Engineer: The target is a winged helix-turn-helix transcriptional regulator from Actinomycetes. The site combines polar helices, several positive charges and a loop rich in valine and proline. How does a small helical binder satisfy both kinds of surface?

The target sequence: MASARQVSGPCQAWPEDSGFIREVLDRIGDKWTVLTISTLSGGSLRYSDLQASVAGISQRMLTQTLKHLERDGLLTRTAHAEVPPRVEYALTDLGRSLIDAVRGMVDWAVAHHGEVAGNRAVSAVNGVGRARAVAG

The starting binder, 93 residues long: HFGEKEKKVLDRLEKAMKKIKKELKEQGNDAHEFIAQQILNKIDEAKKASEEEFQKFLKELIIMVDYFRSELKNMSPEFYKELEKFLEELRKL

Modelled complex:
Amino acid sequence: MASARQVSGPCQAWPEDSGFIREVLDRIGDKWTVLTISTLSGGSLRYSDLQASVAGISQRMLTQTLKHLERDGLLTRTAHAEVPPRVEYALTDLGRSLIDAVRGMVDWAVAHHGEVAGNRAVSAVNGVGRARAVAG
Amino acid sequence: HFGEKEKKVLDRLEKAMKKIKKELKEQGNDAHEFIAQQILNKIDEAKKASEEEFQKFLKELIIMVDYFRSELKNMSPEFYKELEKFLEELRKL
């Protein structure tokens, strides 16, 4: 239970790479990236299947997300010249290495969403009440 | 026989597909750009087809255009409607 706590953050542990770490986290910490990787964890999918599975994603946003993931080597696009033609997306080994991290974030959100929403409701009531008393 | 009517429809479809492909390329939509190119290839096959082969390639083209139209439904209502009109024309050939 009581283990030595590491105080160093990733920027202190890898100071020469802190800019790259932030850049990668900005990209993979995006909600559309997380949801797309999570959706692809079950296997390859066509573009339209991805869009239907990631609720609320626009065509423009899905296209941008897929291009970023492909550029970073996290997924591949495979084109099949058949009738009708198909284009499928699948995670690479590198993309699959993110599945546990992505799943952890989603699982946390599912488990704690109610508590977060409750805390937001309390904060909004306290902030509104205080602000009005001062103004009024 | 396929003739002037079939050639006119295929030429108009080819022109529309080249325009659609160009716009998809500019948007970076590589998946649908690939599909558009496959349709262009099929149009070329149909234009060069023997009388025996033409109806086969026409059936395949109809399948491909219908599929492409359905993929664009939520992305581009303009292209969706344009391809719907072409499907009606192709099915009459």

Analyst: Every structure and outcome here is computed, and none comes from measurement. Initially, the binder's second and third helices meet the target's Ala79 to Val87 stretch, while binder Asp30 pairs with target Lys67 and binder Glu71 hydrogen-bonds to target Ser48.

Engineer: Would Gln38Phe, in the binder's second helix, be preferred over the start?

Analyst: No, the start is predicted to bind better. Gln38 rests on target Pro85, and the ring also reaches Ala81 and Glu82. Binder Glu71 gains a salt bridge to target Arg46, but binder Phe34 loses Pro85. The new ring may compete with its neighbour.

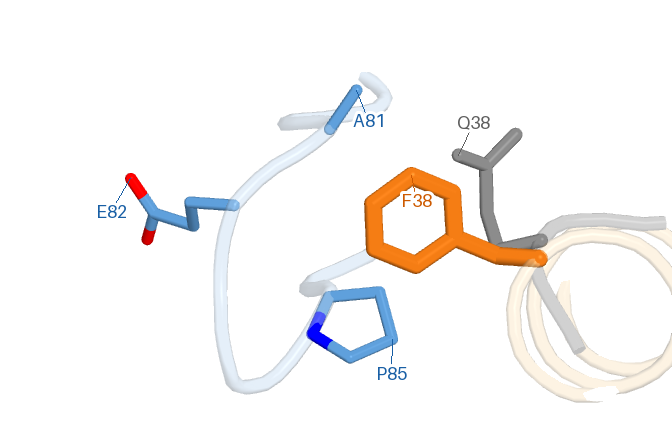
Gln38Phe beside target Ala81, Glu82 and Pro85, with the old side chain gray, the new one orange and the target blue. In every panel, a dashed line is a polar contact in that particular model; the discussion ignores those that don't recur across predictions.

Engineer: Is Glu60Phe+Glu71Lys, in the third helix, a stronger or weaker binder?

Analyst: Much weaker in prediction, with no reliable bound arrangement. Binder Glu60 lies against target Val83, and Glu71 bonds to Ser48. Lysine would put positive charge near the target's Arg46, though the phenylalanine could also be responsible.

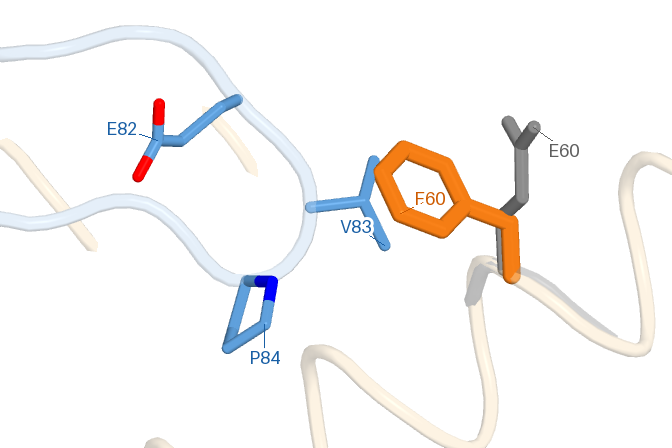
Glu60Phe overlaid on the earlier pose, with target Glu82, Val83 and Pro84.

Engineer: Is binding worse or better with His32Trp+Glu71His?

Analyst: Predicted binding is far worse, and the binder's placement becomes uncertain. Its His32, in the second helix, touches target Tyr47, where tryptophan may be too bulky. Losing the Glu71 acid beside target Ser48 is another possible cause.

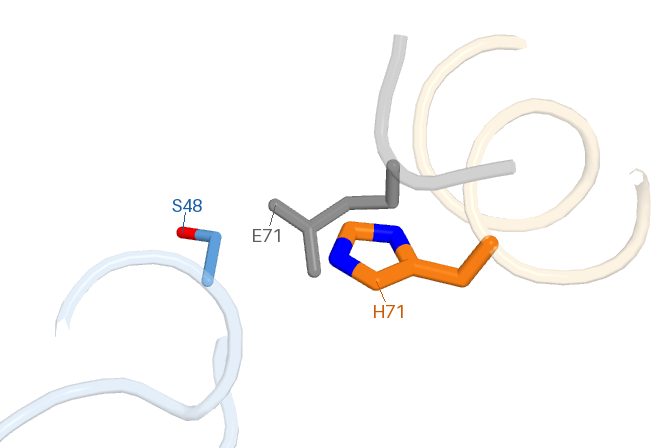
Glu71His with target Ser48.

Engineer: In what direction, if any, would Ala31Glu+Ile63Lys move binding?

Analyst: Sharply downward, by prediction, leaving no dependable pose. Binder Ala31 sits against target Val87, and Ile63 against Val83 and Pro84. Both mutations bring charge into nonpolar contacts, where shedding water is probably costly.

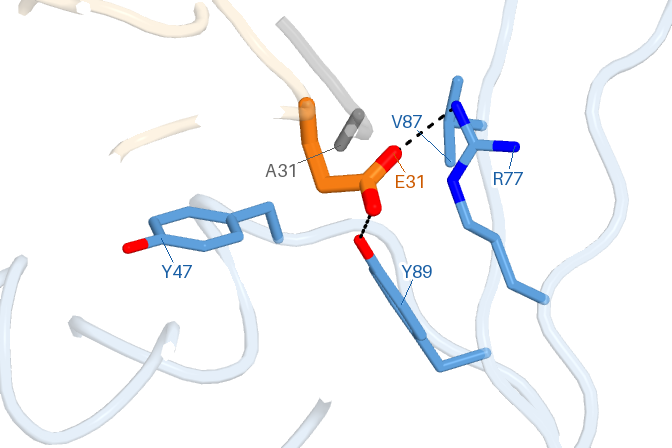
Ala31Glu with target Tyr47, Arg77, Val87 and Tyr89.

Engineer: Would Met64Ser+Ser70Asp+Met75Ile, all in the third helix, be preferred over the start?

Analyst: Yes, it is predicted to bind better and becomes the current lead. Binder Ser70 had no steady partner, whereas Asp70 forms a salt bridge with target Arg46. Ile75 keeps methionine's contact with target Gln59 and adds Tyr47, while Ser64 keeps target Pro85 but gives up Val83. Binder Ile35 and Tyr67 also reach target Arg86, though Phe34 leaves Pro85. The new charge pair plausibly helps, but no mutation can be credited alone.

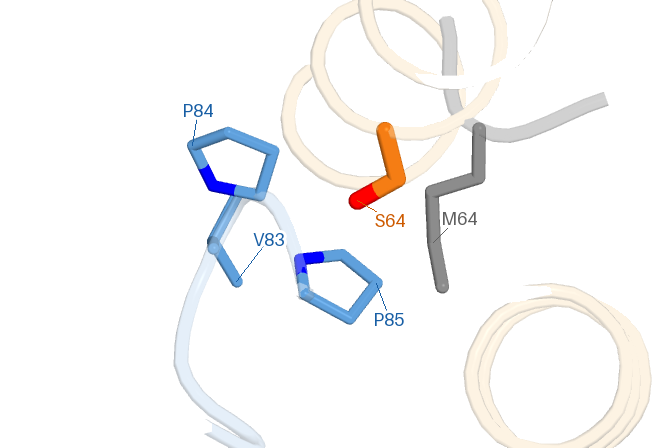
Met64Ser with target Val83, Pro84 and Pro85.

Engineer: Is Gly28Asp+Glu71Leu stronger or weaker than the current lead?

Analyst: Weaker, as modelled. In the binder's loop, Asp28 trades glycine's backbone hydrogen bond to target Lys67 for a salt bridge and packing. Leu71 makes a backbone bond to target Gln59, but loses the Arg46 salt bridge and Ser48 hydrogen bond that glutamate has in the lead. Binder Ile35, Ser64 and Tyr67 lose contacts too. The new charge pair seems insufficient compensation.

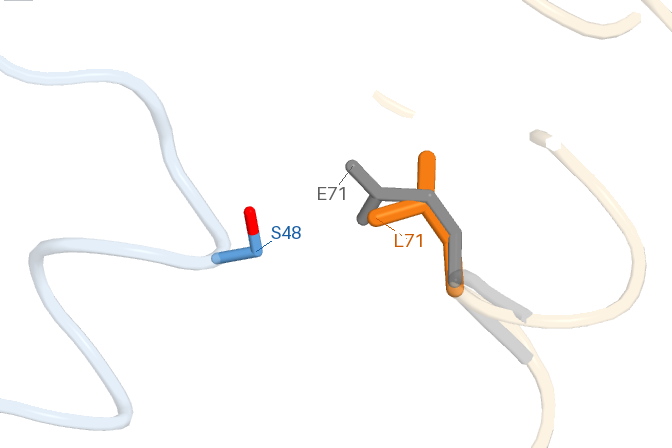
Glu71Leu with target Ser48, the old binder overlaid on the new pose.

Engineer: Is binding worse or better with Gln27Asn, at the end of the first helix?

Analyst: Better in prediction, so this is now the current lead. Binder Gln27 hydrogen-bonded to target Gln59. The shorter asparagine rests against that residue and makes a backbone-to-backbone bond with target Arg60. Binder Gly28 gains a backbone bond to target Thr63, while Ile75 loses Tyr47. The turn appears to seat better against the target's helix.

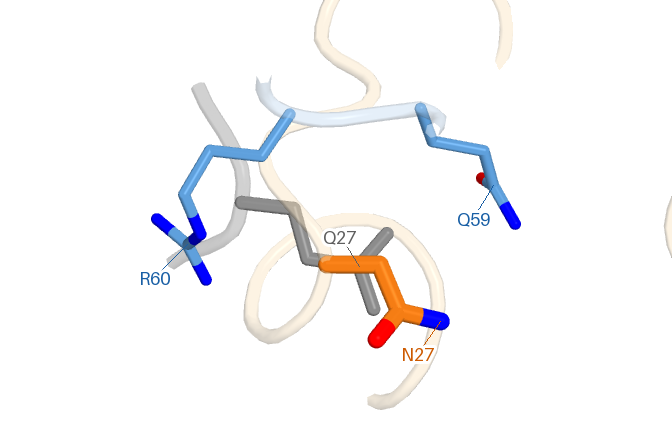
Gln27Asn with target Gln59 and Arg60.

Engineer: Which way would Gln38Phe move binding in this new background?

Analyst: Far downward, the predictions say, with no trustworthy pose. Binder Gln38 still lies on target Pro85. Both results suggest that phenylalanine fits poorly beside this loop, but the contacts do not explain the larger penalty here.

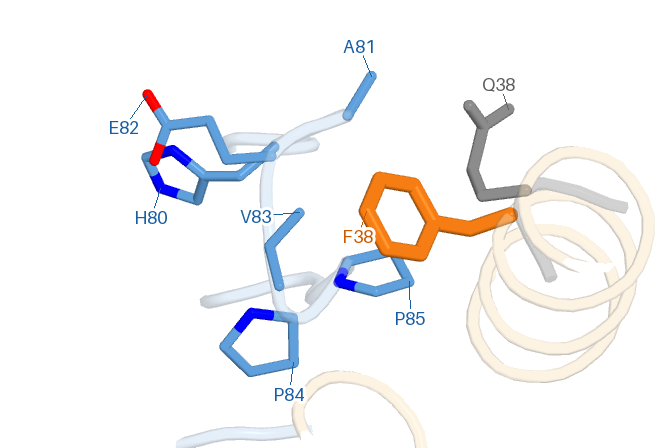
Gln38Phe overlaid on the earlier pose, with target His80 through Pro85.

Engineer: Would Asn27Glu+His32Asp be preferred over the current lead?

Analyst: Yes, it is expected to bind better and takes over as the current lead. Glu27 preserves the contacts with target Gln59 and Arg60. His32 lay against target Tyr47 and Ser48, whereas Asp32 only grazes Tyr47. Binder Ala31 now reaches target Tyr89, and binder Glu71 adds backbone-mediated bonds with Ser48. A smaller residue 32 may allow a closer approach, and added acids may suit this basic surface, but their shares are unresolved.

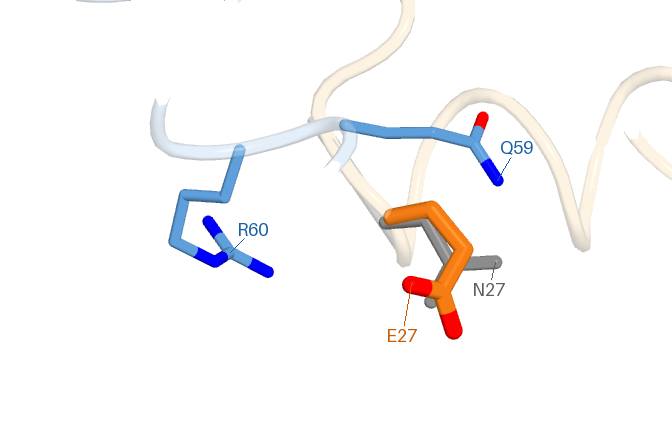
Asn27Glu with target Gln59 and Arg60.

Engineer: Is Phe34Trp+Glu60Met stronger or weaker?

Analyst: It is predicted to be much weaker, with no settled binding position. Binder Phe34 fits against target Ala79, His80, Ala81 and Val87, where a larger ring may not fit. Methionine also removes the binder's acid beside target Val83, so the cause is ambiguous.

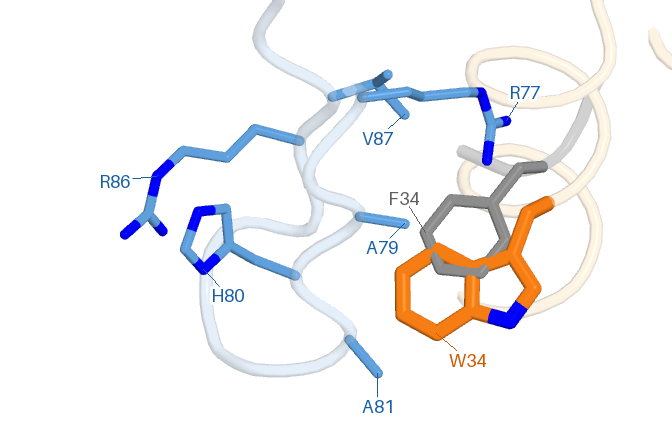
Phe34Trp overlaid on the earlier pose, with target Ala79, His80, Ala81 and Val87.

Engineer: Is binding worse or better with Glu27Gln+Ile35Val?

Analyst: Far worse as computed, and no convincing complex emerges. Binder Glu27 meets target Gln59 and Arg60, and the mutation restores the glutamine that fared worse than asparagine. Valine shortens Ile35, in the second helix, which covers target Pro85 and Arg86. Either modest change could loosen the fit.

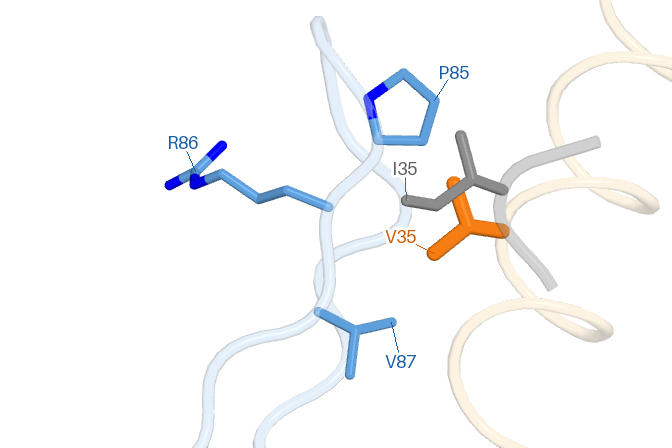
Ile35Val overlaid on the earlier pose, with target Pro85, Arg86 and Val87.

Engineer: Where would Glu26Leu+Asn29Asp+Asp30Asn, around the binder's first turn, take binding?

Analyst: Steeply downward in prediction, without a credible pose. Binder Glu26 makes a backbone bond to target Arg60, Asn29 touches Tyr47 and hydrogen-bonds to Gln59, and Asp30 pairs with Lys67. Neutral Asn30 cannot form that salt bridge and Asp29 lacks a side-chain hydrogen-bond donor, so several interactions are plausibly disturbed together.

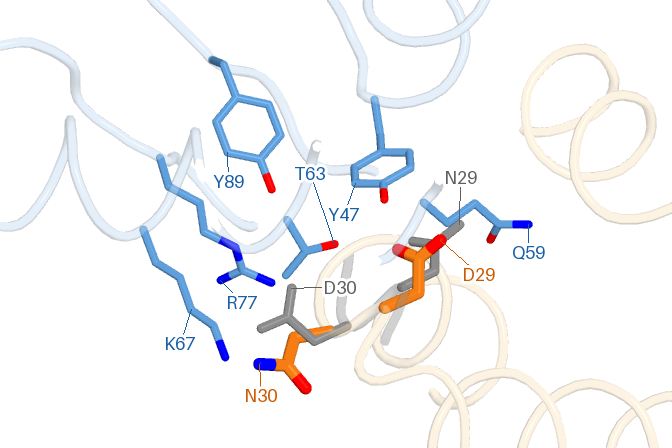
Asn29Asp and Asp30Asn overlaid on the earlier pose, with target Tyr47, Gln59, Thr63 and Lys67.

Engineer: Would Ile35Ala+Tyr67Arg be preferred over the current lead?

Analyst: No, the lead is predicted to bind far better. Binder residue 35 exchanges target Pro85 and Arg86 for Pro84, and residue 67, in the third helix, exchanges Pro84 and Arg86 for Glu82. Binder Phe34, Gln38 and Ile39 gain proline contacts, but Ala31 loses target Val87 and Tyr89, and Phe34 loses Ala79. The binder seems to slip toward the loop's tip, away from the strands.

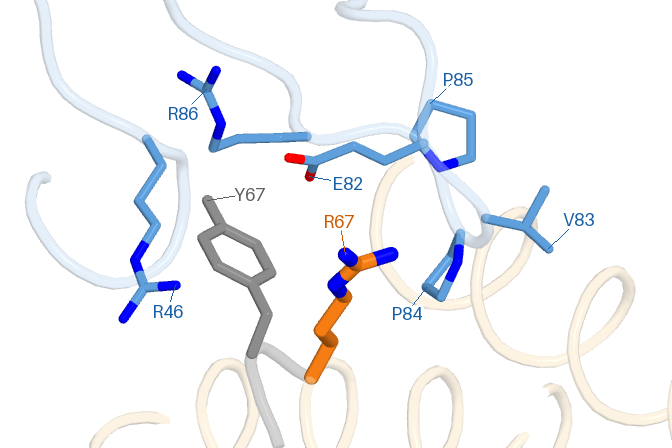
Tyr67Arg with target Arg46, Glu82, Pro84 and Arg86.

Engineer: Is Gly28Arg+Phe34Tyr+Ile39Trp stronger or weaker?

Analyst: Much weaker by prediction, with its placement unresolved. Binder Gly28 bonds through its backbone to target Thr63, and arginine would add bulk and positive charge near the target's Lys67. Tyr34 brings a hydroxyl to the patch around target Ala79 and Val87, while Trp39 enlarges a residue that only brushes target Pro85. Crowding is plausible at any of them.

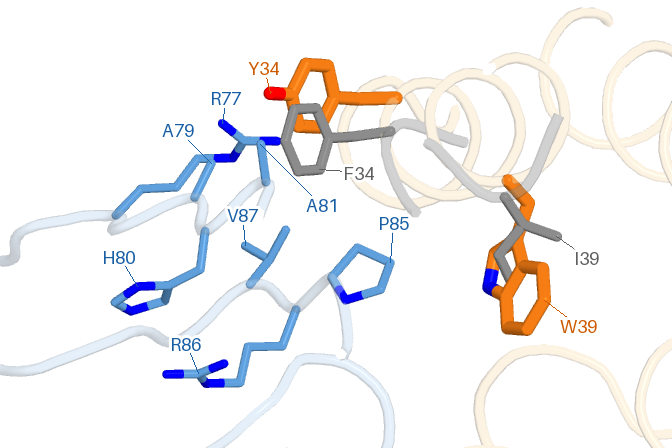
Phe34Tyr and Ile39Trp overlaid on the earlier pose, with target Ala79, Ala81, Pro85 and Val87.

Engineer: Is binding worse or better with Ala31Arg?

Analyst: Far worse in the model, which yields no reliable pose. Binder Ala31, early in the second helix, nestles against target Tyr47, Val87 and Tyr89. This single mutation, consistent with the earlier candidate containing Glu31, suggests there is little room for a long charged side chain.

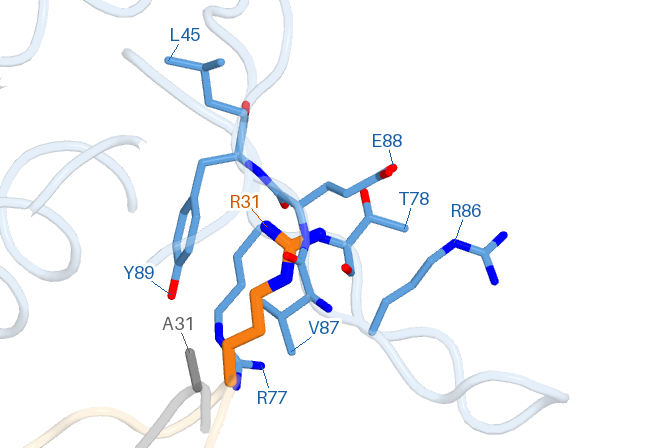
Ala31Arg overlaid on the earlier pose, with target Arg77, Val87 and Tyr89.

Engineer: In what direction, if any, would Asp32Ser move binding?

Analyst: Downward, as predicted. Both side chains only skim target Tyr47, yet binder Glu71 loses its hydrogen bonds with target Ser48. Small size is apparently not enough at position 32, and aspartate may help indirectly through charge or positioning.

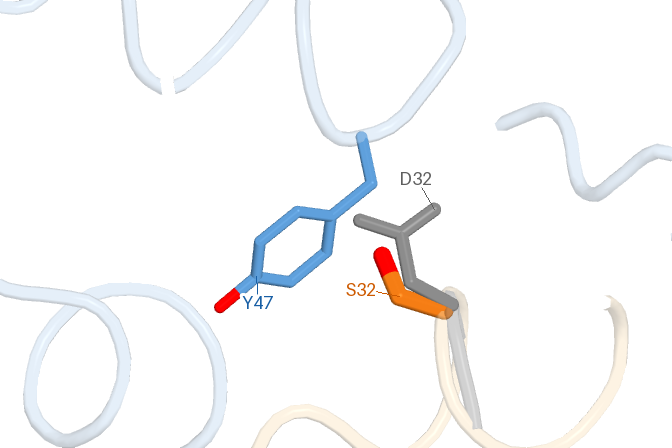
Asp32Ser with target Tyr47.

Engineer: Which design comes out best overall?

Analyst: The one carrying Gln27Glu+His32Asp+Met64Ser+Ser70Asp+Met75Ile. It is predicted to bind far better than the start, with a confidently modelled interface.

Its sequence: HFGEKEKKVLDRLEKAMKKIKKELKEEGNDADEFIAQQILNKIDEAKKASEEEFQKFLKELIISVDYFRDELKNISPEFYKELEKFLEELRKL

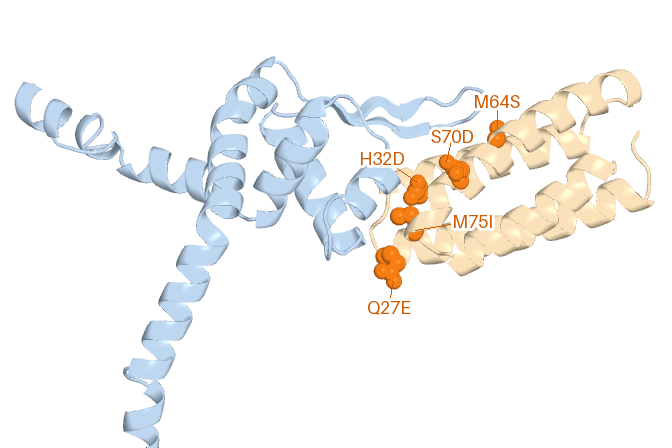
The whole final complex, with the target pale blue, the binder pale orange and side chains that differ from the start as orange spheres.

Engineer: What does this target want from a binder?

Analyst: The predictions favor closely fitted packing on the target's strands and proline-rich loop, flanked by acids. On the binder, that means small Ala31 against target Tyr47, Val87 and Tyr89, aromatic Phe34 along target Ala79 to Ala81, and Ile35, Ile63 and Tyr67 covering target Val83 to Arg86.

On the polar side, they favor binder Asp70 and Glu71 at target Arg46, with Glu71 also bonding to Ser48 and binder Ile75 packed nearby. Binder Asp30 pairs with target Lys67, and the turn from Glu26 to Asn29 hydrogen-bonds to target Gln59, Arg60 and Thr63. At binder position 32, aspartate is favored over serine.

The clearest things to avoid in the binder are arginine at 31 and phenylalanine at 38. Enlarging Gly28 or Phe34, shrinking Ile35, replacing Glu60 or Glu71 and adding positive charge are also disfavored, though that evidence comes from combined mutations.